Replacements on a three-helix minibinder against a threonine--tRNA ligase

The target is threonine--tRNA ligase from Schistosoma, the enzyme that joins threonine to its tRNA; the sequence used here may be only one domain of it. The binder is a minibinder of 76 residues. All structures and binding outcomes below are computed from predicted models, and none has been measured.

Target sequence: ASNHQCGLAVALNEKSLPPPPEFIKHREELWNKLKREYDGFVASQPRSPVQITLPDGTIVDGKAWETTPMEVAKNISKTLAEHAVIAKVNGELWDLLRPFEKNSSLEIYNFDHKDGRLFSV

Starting binder sequence: MSREEVRREIRRLVEEKLEEISRGEAEELIDWLMRATRNMSSEEAMRFAIGWLKEFSILNNRVISLNRYFKRDGLQ

Backbone model:
């Protein structure tokens, strides 16, 4: 374990960090609720075969409700996986750890792309 | 950079990089980031704010994604 926490800020200066605005905590709680509901739904879904189409036309075989954009990125290249910040699945912004639901097109963006710049430093 | 310039840049990031944030929420966040960085150099303050906002944007986008999923697919 590191001496630092990533996430919603930890101060290492002479004063403790002031508590963040309440809506931050409420956003975290909403995420936890939604994730629990989503994970329950995913667990009940059949793992049927799906085809994932990459921008160059390559077809990747996967399983619905199991295979994720991050898994596909890792199989393409280590560099892509390390720099990926978001995906588009059938044209919609899609979290890299959210499984595919059906046959899909996939685009993966790093921090240099305009849609990826939302997450860049 | 002056503290006024730091605030201006933080506002730009909040308004340009965070989706579905109300005006009130944005102001609370900007105020908080200015308070959290008050004892930092401007360079340290911007590094902290950018890093923090990147992490918050990941959370925020995940919430947006699942909210749209549940509404759009009408799972009920």
């Amino acid at each position: 374990a590191s001496n630092h926490q990533c996430g919603l800020a930890v101060a290492l200066n002479e004063k403790s960090l002031p508590p963040p605005p309440e809506f931050i905590k409420h956003r975290e709680e909403l995420w936890n609720k939604l994730k629990r509901e989503y994970d329950g739904f995913v667990a009940s879904q059949p793992r049927s075969p799906v085809q994932i189409t990459l921008p160059d036309g390559t077809i990747v075989d996967g399983k619905a409700w199991e295979t994720t954009p991050m898994e596909v990125a890792k199989n393409i290249s280590k560099t892509l996986a390390e720099h990926a910040v978001i995906a588009k699945v059938n044209g919609e912004l899609w979290d890299l750890l959210r499984p595919f639901e059906k046959n899909s097109s996939l685009e993966i963006y790093n921090f240099d792309h305009k849609d990826g710049r939302l997450f860049s430093v | 950079m002056s503290r006024e310039e730091v605030r201006r840049e933080i506002r730009r990031l909040v308004e340009e990089k965070l989706e579905e944030i109300s005006r009130g929420e944005a102001e609370e966040l900007i105020d908080w980031l200015m308070r959290a960085t008050r004892n930092m150099s401007s360079e340290e303050a911007m590094r902290f704010a950018i890093g923090w906002l990147k992490e918050f944007s990941i959370l925020n986008n995940r919430v947006i994604s699942l909210n749209r999923y549940f509404k759009r697919d009408g799972l009920q």

The target site is mostly greasy, with charges around it. Its helices offer F23, I24, W31, L34 and Y38, a proline-rich loop runs from P18 to P21, and V85 and F111 form a further nonpolar patch. R27, D95, R98 and E101 supply charge. In the starting model, the binder's helix 2 faces the prolines and F23, while its helix 3 runs along the target's helices and reaches D95 and R98. Each step below changes the best design so far, and a replacement is carried forward only if the prediction favors it.

Step 1 is R35->E, in helix 2. The arginine only grazes the target's P18, so the replacement reverses a charge at the rim of the proline loop. Variant R35->E -> predicted affinity parity, and the starting design remains the best design so far. E35 rests against P18, but the binder's A36 and F48 lose their contacts with P18 and L17. Proline carries no charge, which may be why the sign at position 35 matters little.

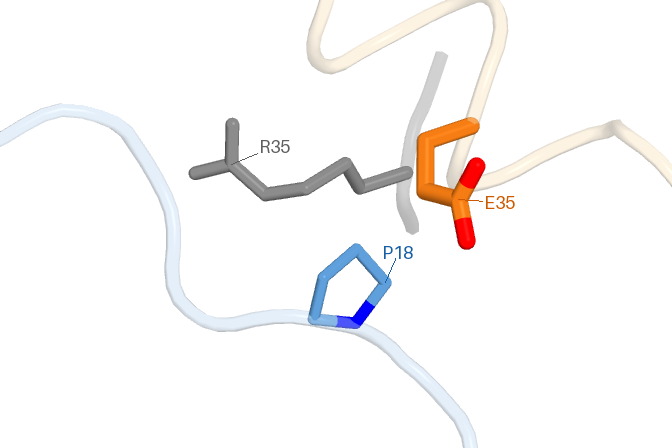
Close-up of R35->E near the target's P18, with the old side chain gray, the new one orange and the target blue. Only one of the repeated predictions is pictured each time, with dashes for its possible hydrogen bonds; the discussion ignores those that don't recur across predictions.

Step 2 turns to helix 3 with E55->D, which keeps the negative charge but shortens the side chain. E55 has only a marginal contact with the target's G7. When D55 is introduced, the complex is predicted to be no different, so E55 stays. The shorter side chain has no lasting contact with the target, and K17 loses its contact with L118. There was little at position 55 to lose, which probably explains the result.

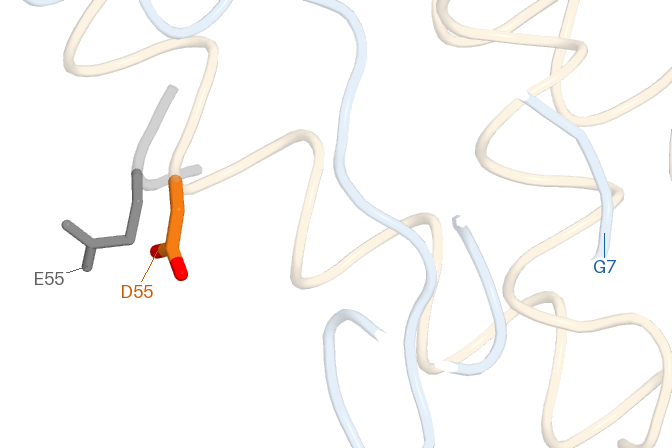
Close-up of E55->D near the target's G7.

Step 3 combines E20->M, E25->A and N60->D. E20, in the loop before helix 2, lies at the edge of R27. E25 rests against F23 and forms a salt bridge with R27, and N60, in helix 3, hydrogen-bonds to R27. For this triple variant, binding to the target probably deteriorates, and none of the three is kept. A25 still touches F23 but cannot pair with R27; D60 forms a salt bridge with R27 instead, and M20 has no steady contact. Losing the charge at position 25 may contribute, but the three replacements are not separated.

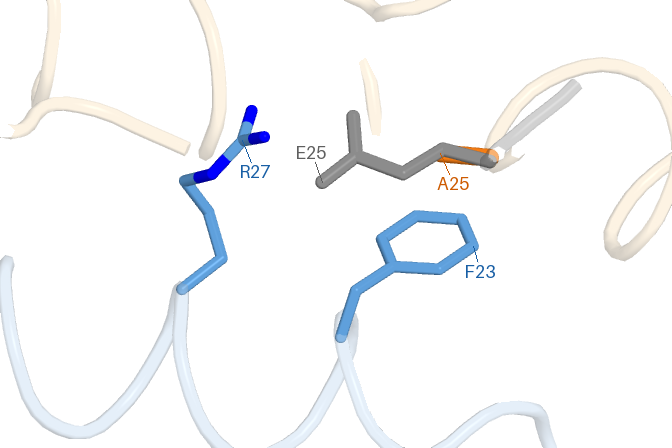
Close-up of E25->A beside the target's F23 and R27.

Step 4 returns to position 55 with E55->Q, which removes the charge and nearly keeps the size. The old residue is still the glutamate at the edge of G7. Variant E55->Q -> predicted affinity parity, and E55 stays again. Q55 makes only a slight contact with S120, and K17 again loses L118. With step 2, this suggests that neither the charge nor the length of this side chain matters much here.

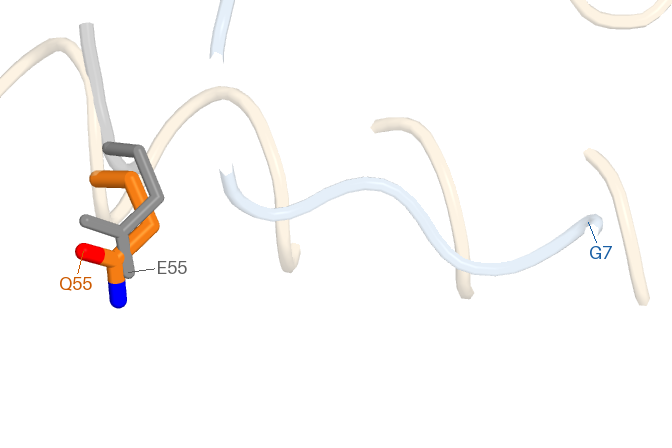
Close-up of E55->Q near the target's G7.

Step 5 is E19->Q, in the loop between helices 1 and 2, where the glutamate brushes L118. When Q19 is introduced, the complex is predicted to be no different, and E19 stays. Q19 has no steady contact. Around it, L13 meets H113, K17 hydrogen-bonds to the backbone of D112 and K54 reaches V85, while K17 leaves L118. One polar side chain has replaced another beside a nonpolar residue, so a small effect is plausible.

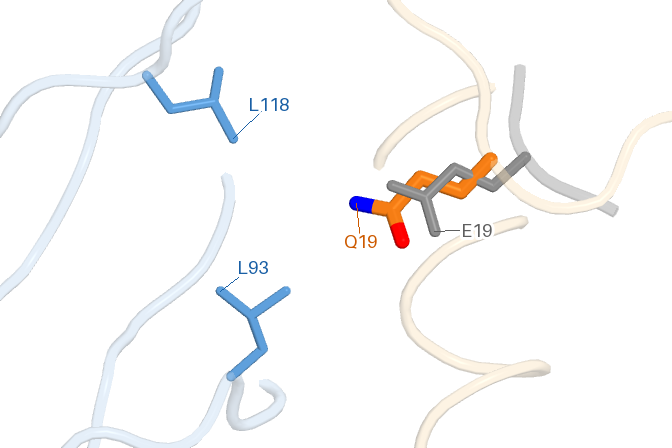
Close-up of E19->Q with the target's L93 and L118.

Step 6 combines E20->G, I50->T and N67->L. E20 skirts R27, I50 in helix 3 lies against V121, and N67, further along that helix, just reaches L34. For this variant, binding to the target probably persists unchanged, and all three original residues stay. T50 contacts F111 instead of V121, L67 sits more firmly on L34, and G20 remains at the edge of R27. The extra nonpolar contact at position 67 may be offset elsewhere, but the grouped replacements cannot show where.

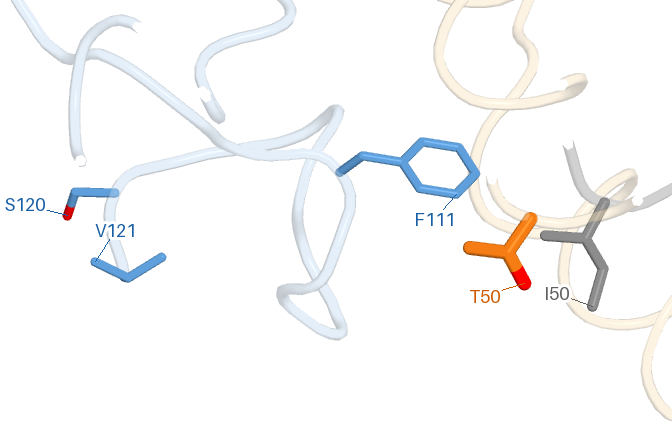
Close-up of I50->T with the target's F111, S120 and V121.

Step 7 combines M40->Q, S57->A and R62->Q. M40, in a loop, has no steady contact, and S57 only skims L118. R62, in helix 3, lies against W31 and D95 and forms a salt bridge with D95. Variant M40->Q, S57->A, R62->Q -> predicted affinity parity, so none is adopted. Q62 keeps both neighbors and exchanges the salt bridge for a hydrogen bond to D95; A57 lies near F111, and Q40 still touches nothing steadily. The remaining polar link to D95 may be enough to hold the prediction level.

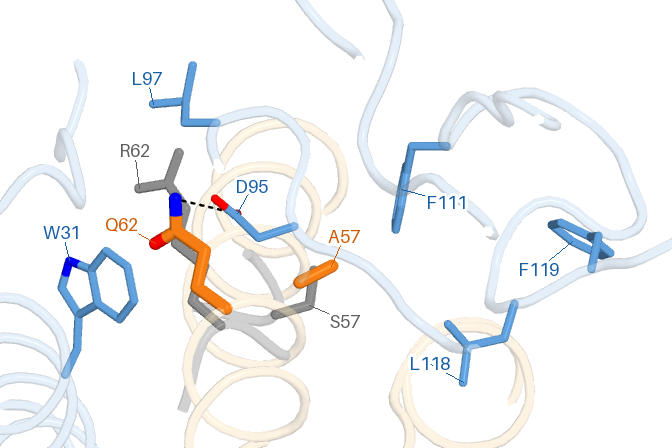
Close-up of R62->Q and S57->A with the target's W31, D95, L97, F111, L118 and F119.

Step 8 is A36->L, in helix 2, where the small alanine touches P18. When L36 is introduced, the complex is predicted to be tighter, and L36 is carried forward. The leucine reaches both L17 and P18, and K54 gains a contact with V85, though F48 leaves L17 and K17 leaves L118. A larger nonpolar side chain suits this nonpolar loop, which is the likely reason for the gain.

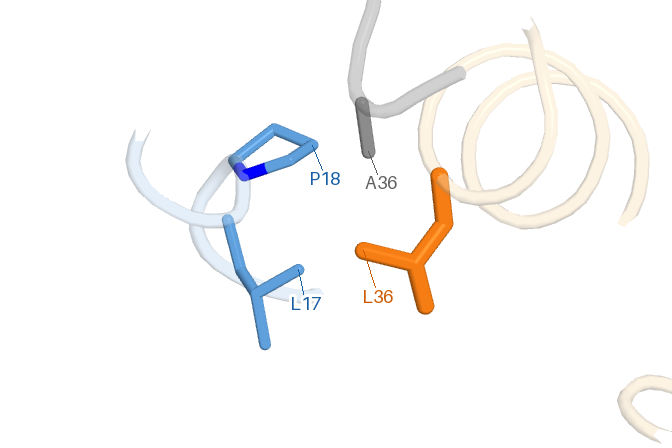
Close-up of A36->L against the target's L17 and P18.

Step 9 is Y69->K, near the end of helix 3, in the design that now carries L36. Y69 lies against the target's Y38 and R98. For the K69 variant, binding to the target probably persists unchanged, and Y69 stays. K69 keeps both neighbors and forms a salt bridge with E101, but its positive charge also sits close to that of R98, and the binder's D73 comes near E101, negative beside negative. Attraction and repulsion may roughly cancel.

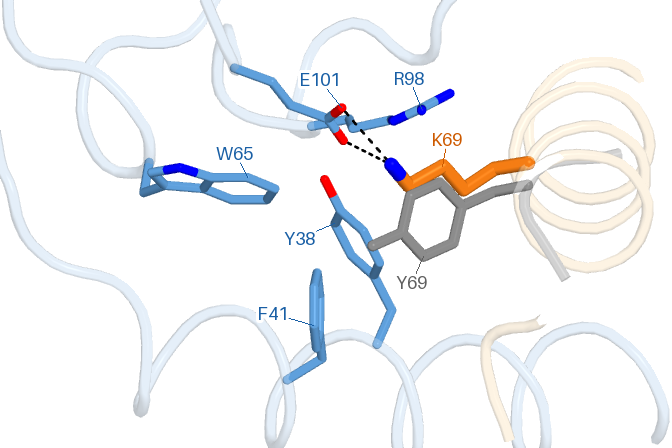
Close-up of Y69->K with the target's Y38, F41, W65, R98 and E101.

Step 10 combines K54->R, I58->K and L59->G, all in helix 3. K54 hydrogen-bonds to the backbone of E82 and touches H83, V85 and F111; I58 rests on V85; L59 covers R27, E28 and W31. Variant K54->R, I58->K, L59->G -> predicted affinity loss, and none is kept. R54 retains only F111, while K58 takes up the hydrogen bond to E82 and still meets V85. G59 has no side chain with which to cover W31. That lost nonpolar contact may matter, although the step does not isolate it.

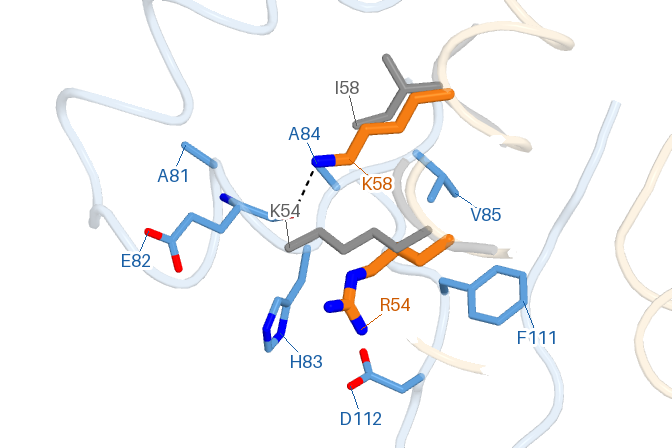
Close-up of K54->R and I58->K with the target's A81, E82, H83, A84, V85, F111 and D112.

Step 11 returns to position 69 with Y69->F, which removes only the hydroxyl group. The tyrosine again lies against Y38 and R98. When F69 is introduced, the complex is predicted to be tighter, and F69 joins L36 in the best design so far. The phenylalanine contacts Y38, F41, W65 and R98. A less polar ring probably suits the aromatic residues gathered here.

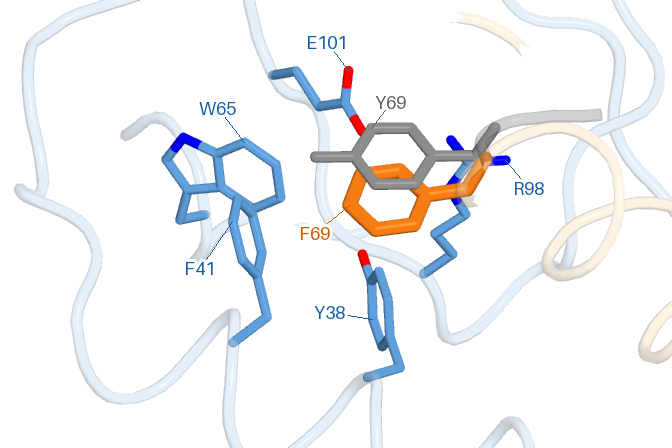
Close-up of Y69->F with the target's Y38, F41, W65, R98 and E101.

Step 12 returns to position 19 with E19->L. In the current design the glutamate has no steady contact with the target. For the L19 variant, binding to the target probably improves, and L19 is carried forward with L36 and F69. L19 itself makes only a light contact with L93, while N61, in helix 3, gains a hydrogen bond to the backbone of V85. A nonpolar side chain suits L93 better than a charged one, but so slight a contact explains the gain only in part.

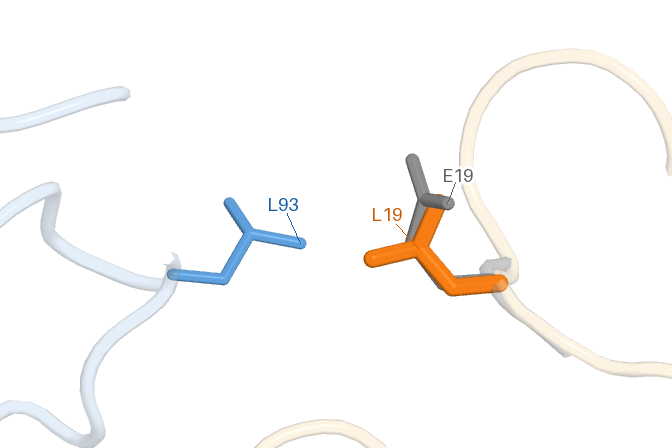
Close-up of E19->L near the target's L93.

Step 13 is W32->M, in helix 2. The tryptophan spans P18, P19, P20 and P21 and hydrogen-bonds to the backbone of P18 and P19. Variant W32->M -> predicted affinity parity, and W32 stays. M32 keeps P21 and adds I24, but gives up the hydrogen bonds. E28 gains F23 and L29 gains I24, while L36 loses L17 and F56 loses I24. The new nonpolar contacts may compensate for what the tryptophan supplied.

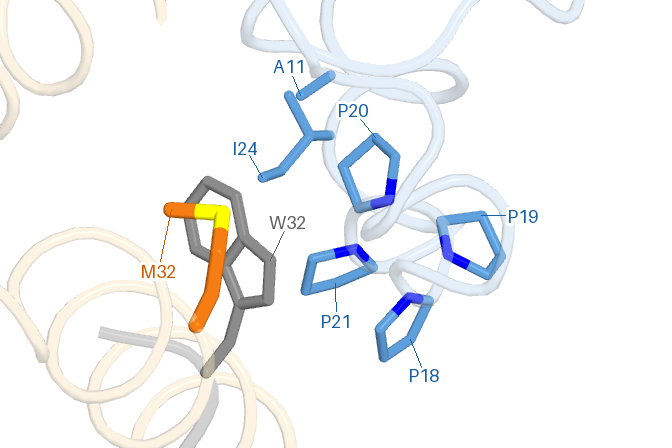
Close-up of W32->M with the target's A11, P18, P19, P20, P21 and I24.

Step 14 is F56->Y, in helix 3, which adds a hydroxyl group to a ring resting on F23, I24 and R27. When Y56 is introduced, the complex is predicted to be no different, and F56 stays. Y56 keeps I24 and R27 but not F23, and I50 and L53 both leave F111. The ring itself is preserved, which may be why the prediction holds level despite these losses.

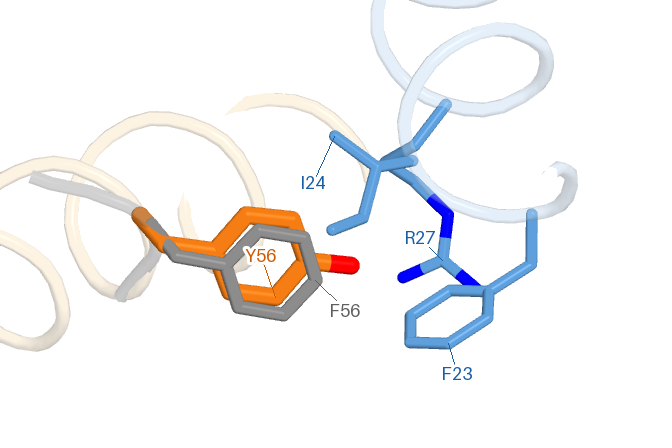
Close-up of F56->Y with the target's F23, I24 and R27.

Step 15 combines L59->W, N61->L and F70->P, all in helix 3. L59 covers R27, E28 and W31; N61 touches I86 and hydrogen-bonds to the backbone of V85; F70 lies against L34, E37 and Y38. For this variant, binding to the target probably deteriorates, and by a large margin, so none is adopted. W59 meets Q5, R27 and E28 but not W31, L61 keeps only I86, and P70 just reaches L34. K17, I50 and L53 also leave F111. Proline fits poorly within a helix, which may add to the damage, but the three effects cannot be separated.

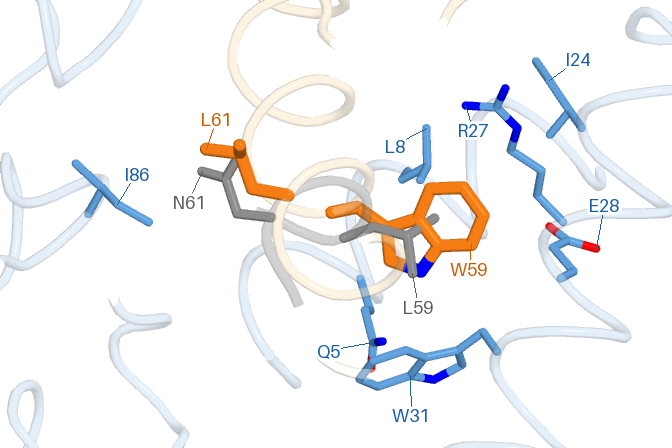
Close-up of L59->W and N61->L with the target's Q5, L8, I24, R27, E28, W31 and I86.

Step 16 combines W52->M, L53->V and S65->D, again in helix 3. W52 rests on I24 and L53 on F111. S65 lies against W94 and D95, hydrogen-bonds to the backbone of D95, and is linked to R98 through both its side chain and its own backbone. Variant W52->M, L53->V, S65->D -> predicted affinity parity, and none is kept. M52 moves to G7 and L8, V53 hardly reaches F111, and D65 forms a salt bridge with R98 while lying close to D95. Attraction to R98 may be balanced by repulsion from D95.

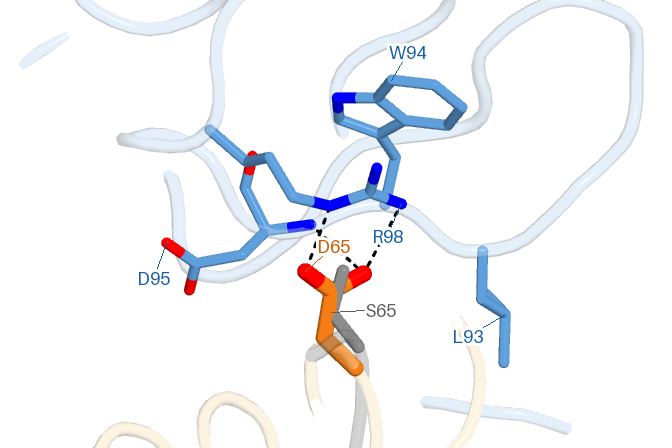
Close-up of S65->D with the target's L93, W94, D95 and R98.

Step 17 combines R47->E, I64->V and N67->Q, in helix 3. R47 and I64 have no steady contact with the target, and N67 lies at the margin of L30 and L34. When the three are introduced, the complex is predicted to be tighter, and all three are carried forward with L19, L36 and F69. The contacts do not explain this: E47 and V64 still touch nothing steadily, Q67 has the same slight contacts as before, and L53 and K54 lose F111 and H83. The gain belongs to the group.

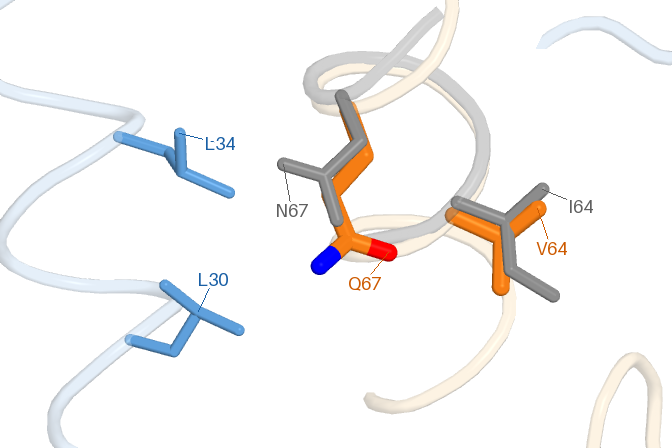
Close-up of N67->Q and I64->V with the target's L30 and L34.

Step 18 is I21->V, in the loop before helix 2, where the isoleucine rests on F23. For the V21 variant, binding to the target probably persists unchanged, and I21 stays. The smaller valine loses F23 and only skims R27, while the backbone of E20 gains a hydrogen bond to R27. That polar contact may make up for the lost nonpolar one.

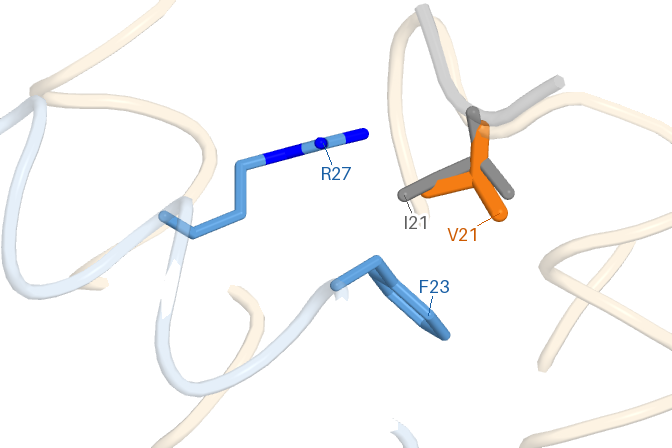
Close-up of I21->V with the target's F23 and R27.

The overall best is therefore the design from step 17, which carries E19->L, A36->L, R47->E, I64->V, N67->Q and Y69->F. Its predicted binding is far better than that of the starting design.

Final binder sequence: MSREEVRREIRRLVEEKLLEISRGEAEELIDWLMRLTRNMSSEEAMEFAIGWLKEFSILNNRVVSLQRFFKRDGLQ

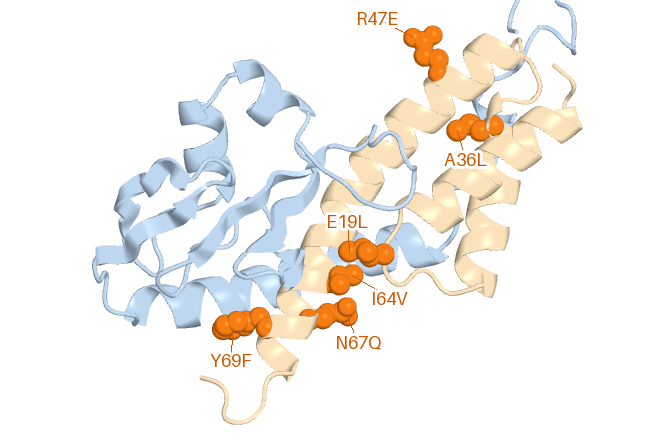
The whole final complex, with the target pale blue, the binder pale orange and the side chains that differ from the start shown as orange spheres.

Taken together, the predictions favor a binder that covers the target's greasy surface and meets its charges at the edges. Position 36 wants a nonpolar side chain larger than alanine, to reach L17 and P18. Position 69 favors phenylalanine, which sits among Y38, F41, W65 and R98; tyrosine and lysine both rank below it. At position 19, leucine is preferred to glutamate or glutamine beside L93, though its contact is light.

Other positions tolerate more. W32 covers the prolines, yet methionine is predicted to do as well, and position 56 accepts either phenylalanine or tyrosine. Position 62 seems to need a polar partner for D95, with arginine and glutamine level in a grouped test. Position 55 is indifferent to the changes tried.

Some cautions are less certain because replacements came together. It seems wise to keep E25 opposite R27, to keep leucine at 59 over W31, and to avoid proline at 70. New charges near R98, D95 and E101 deserve care, since a side chain that attracts one of them may repel its neighbor. Finally, the grouped gain at positions 47, 64 and 67 is a reminder that visible contacts do not account for every predicted improvement.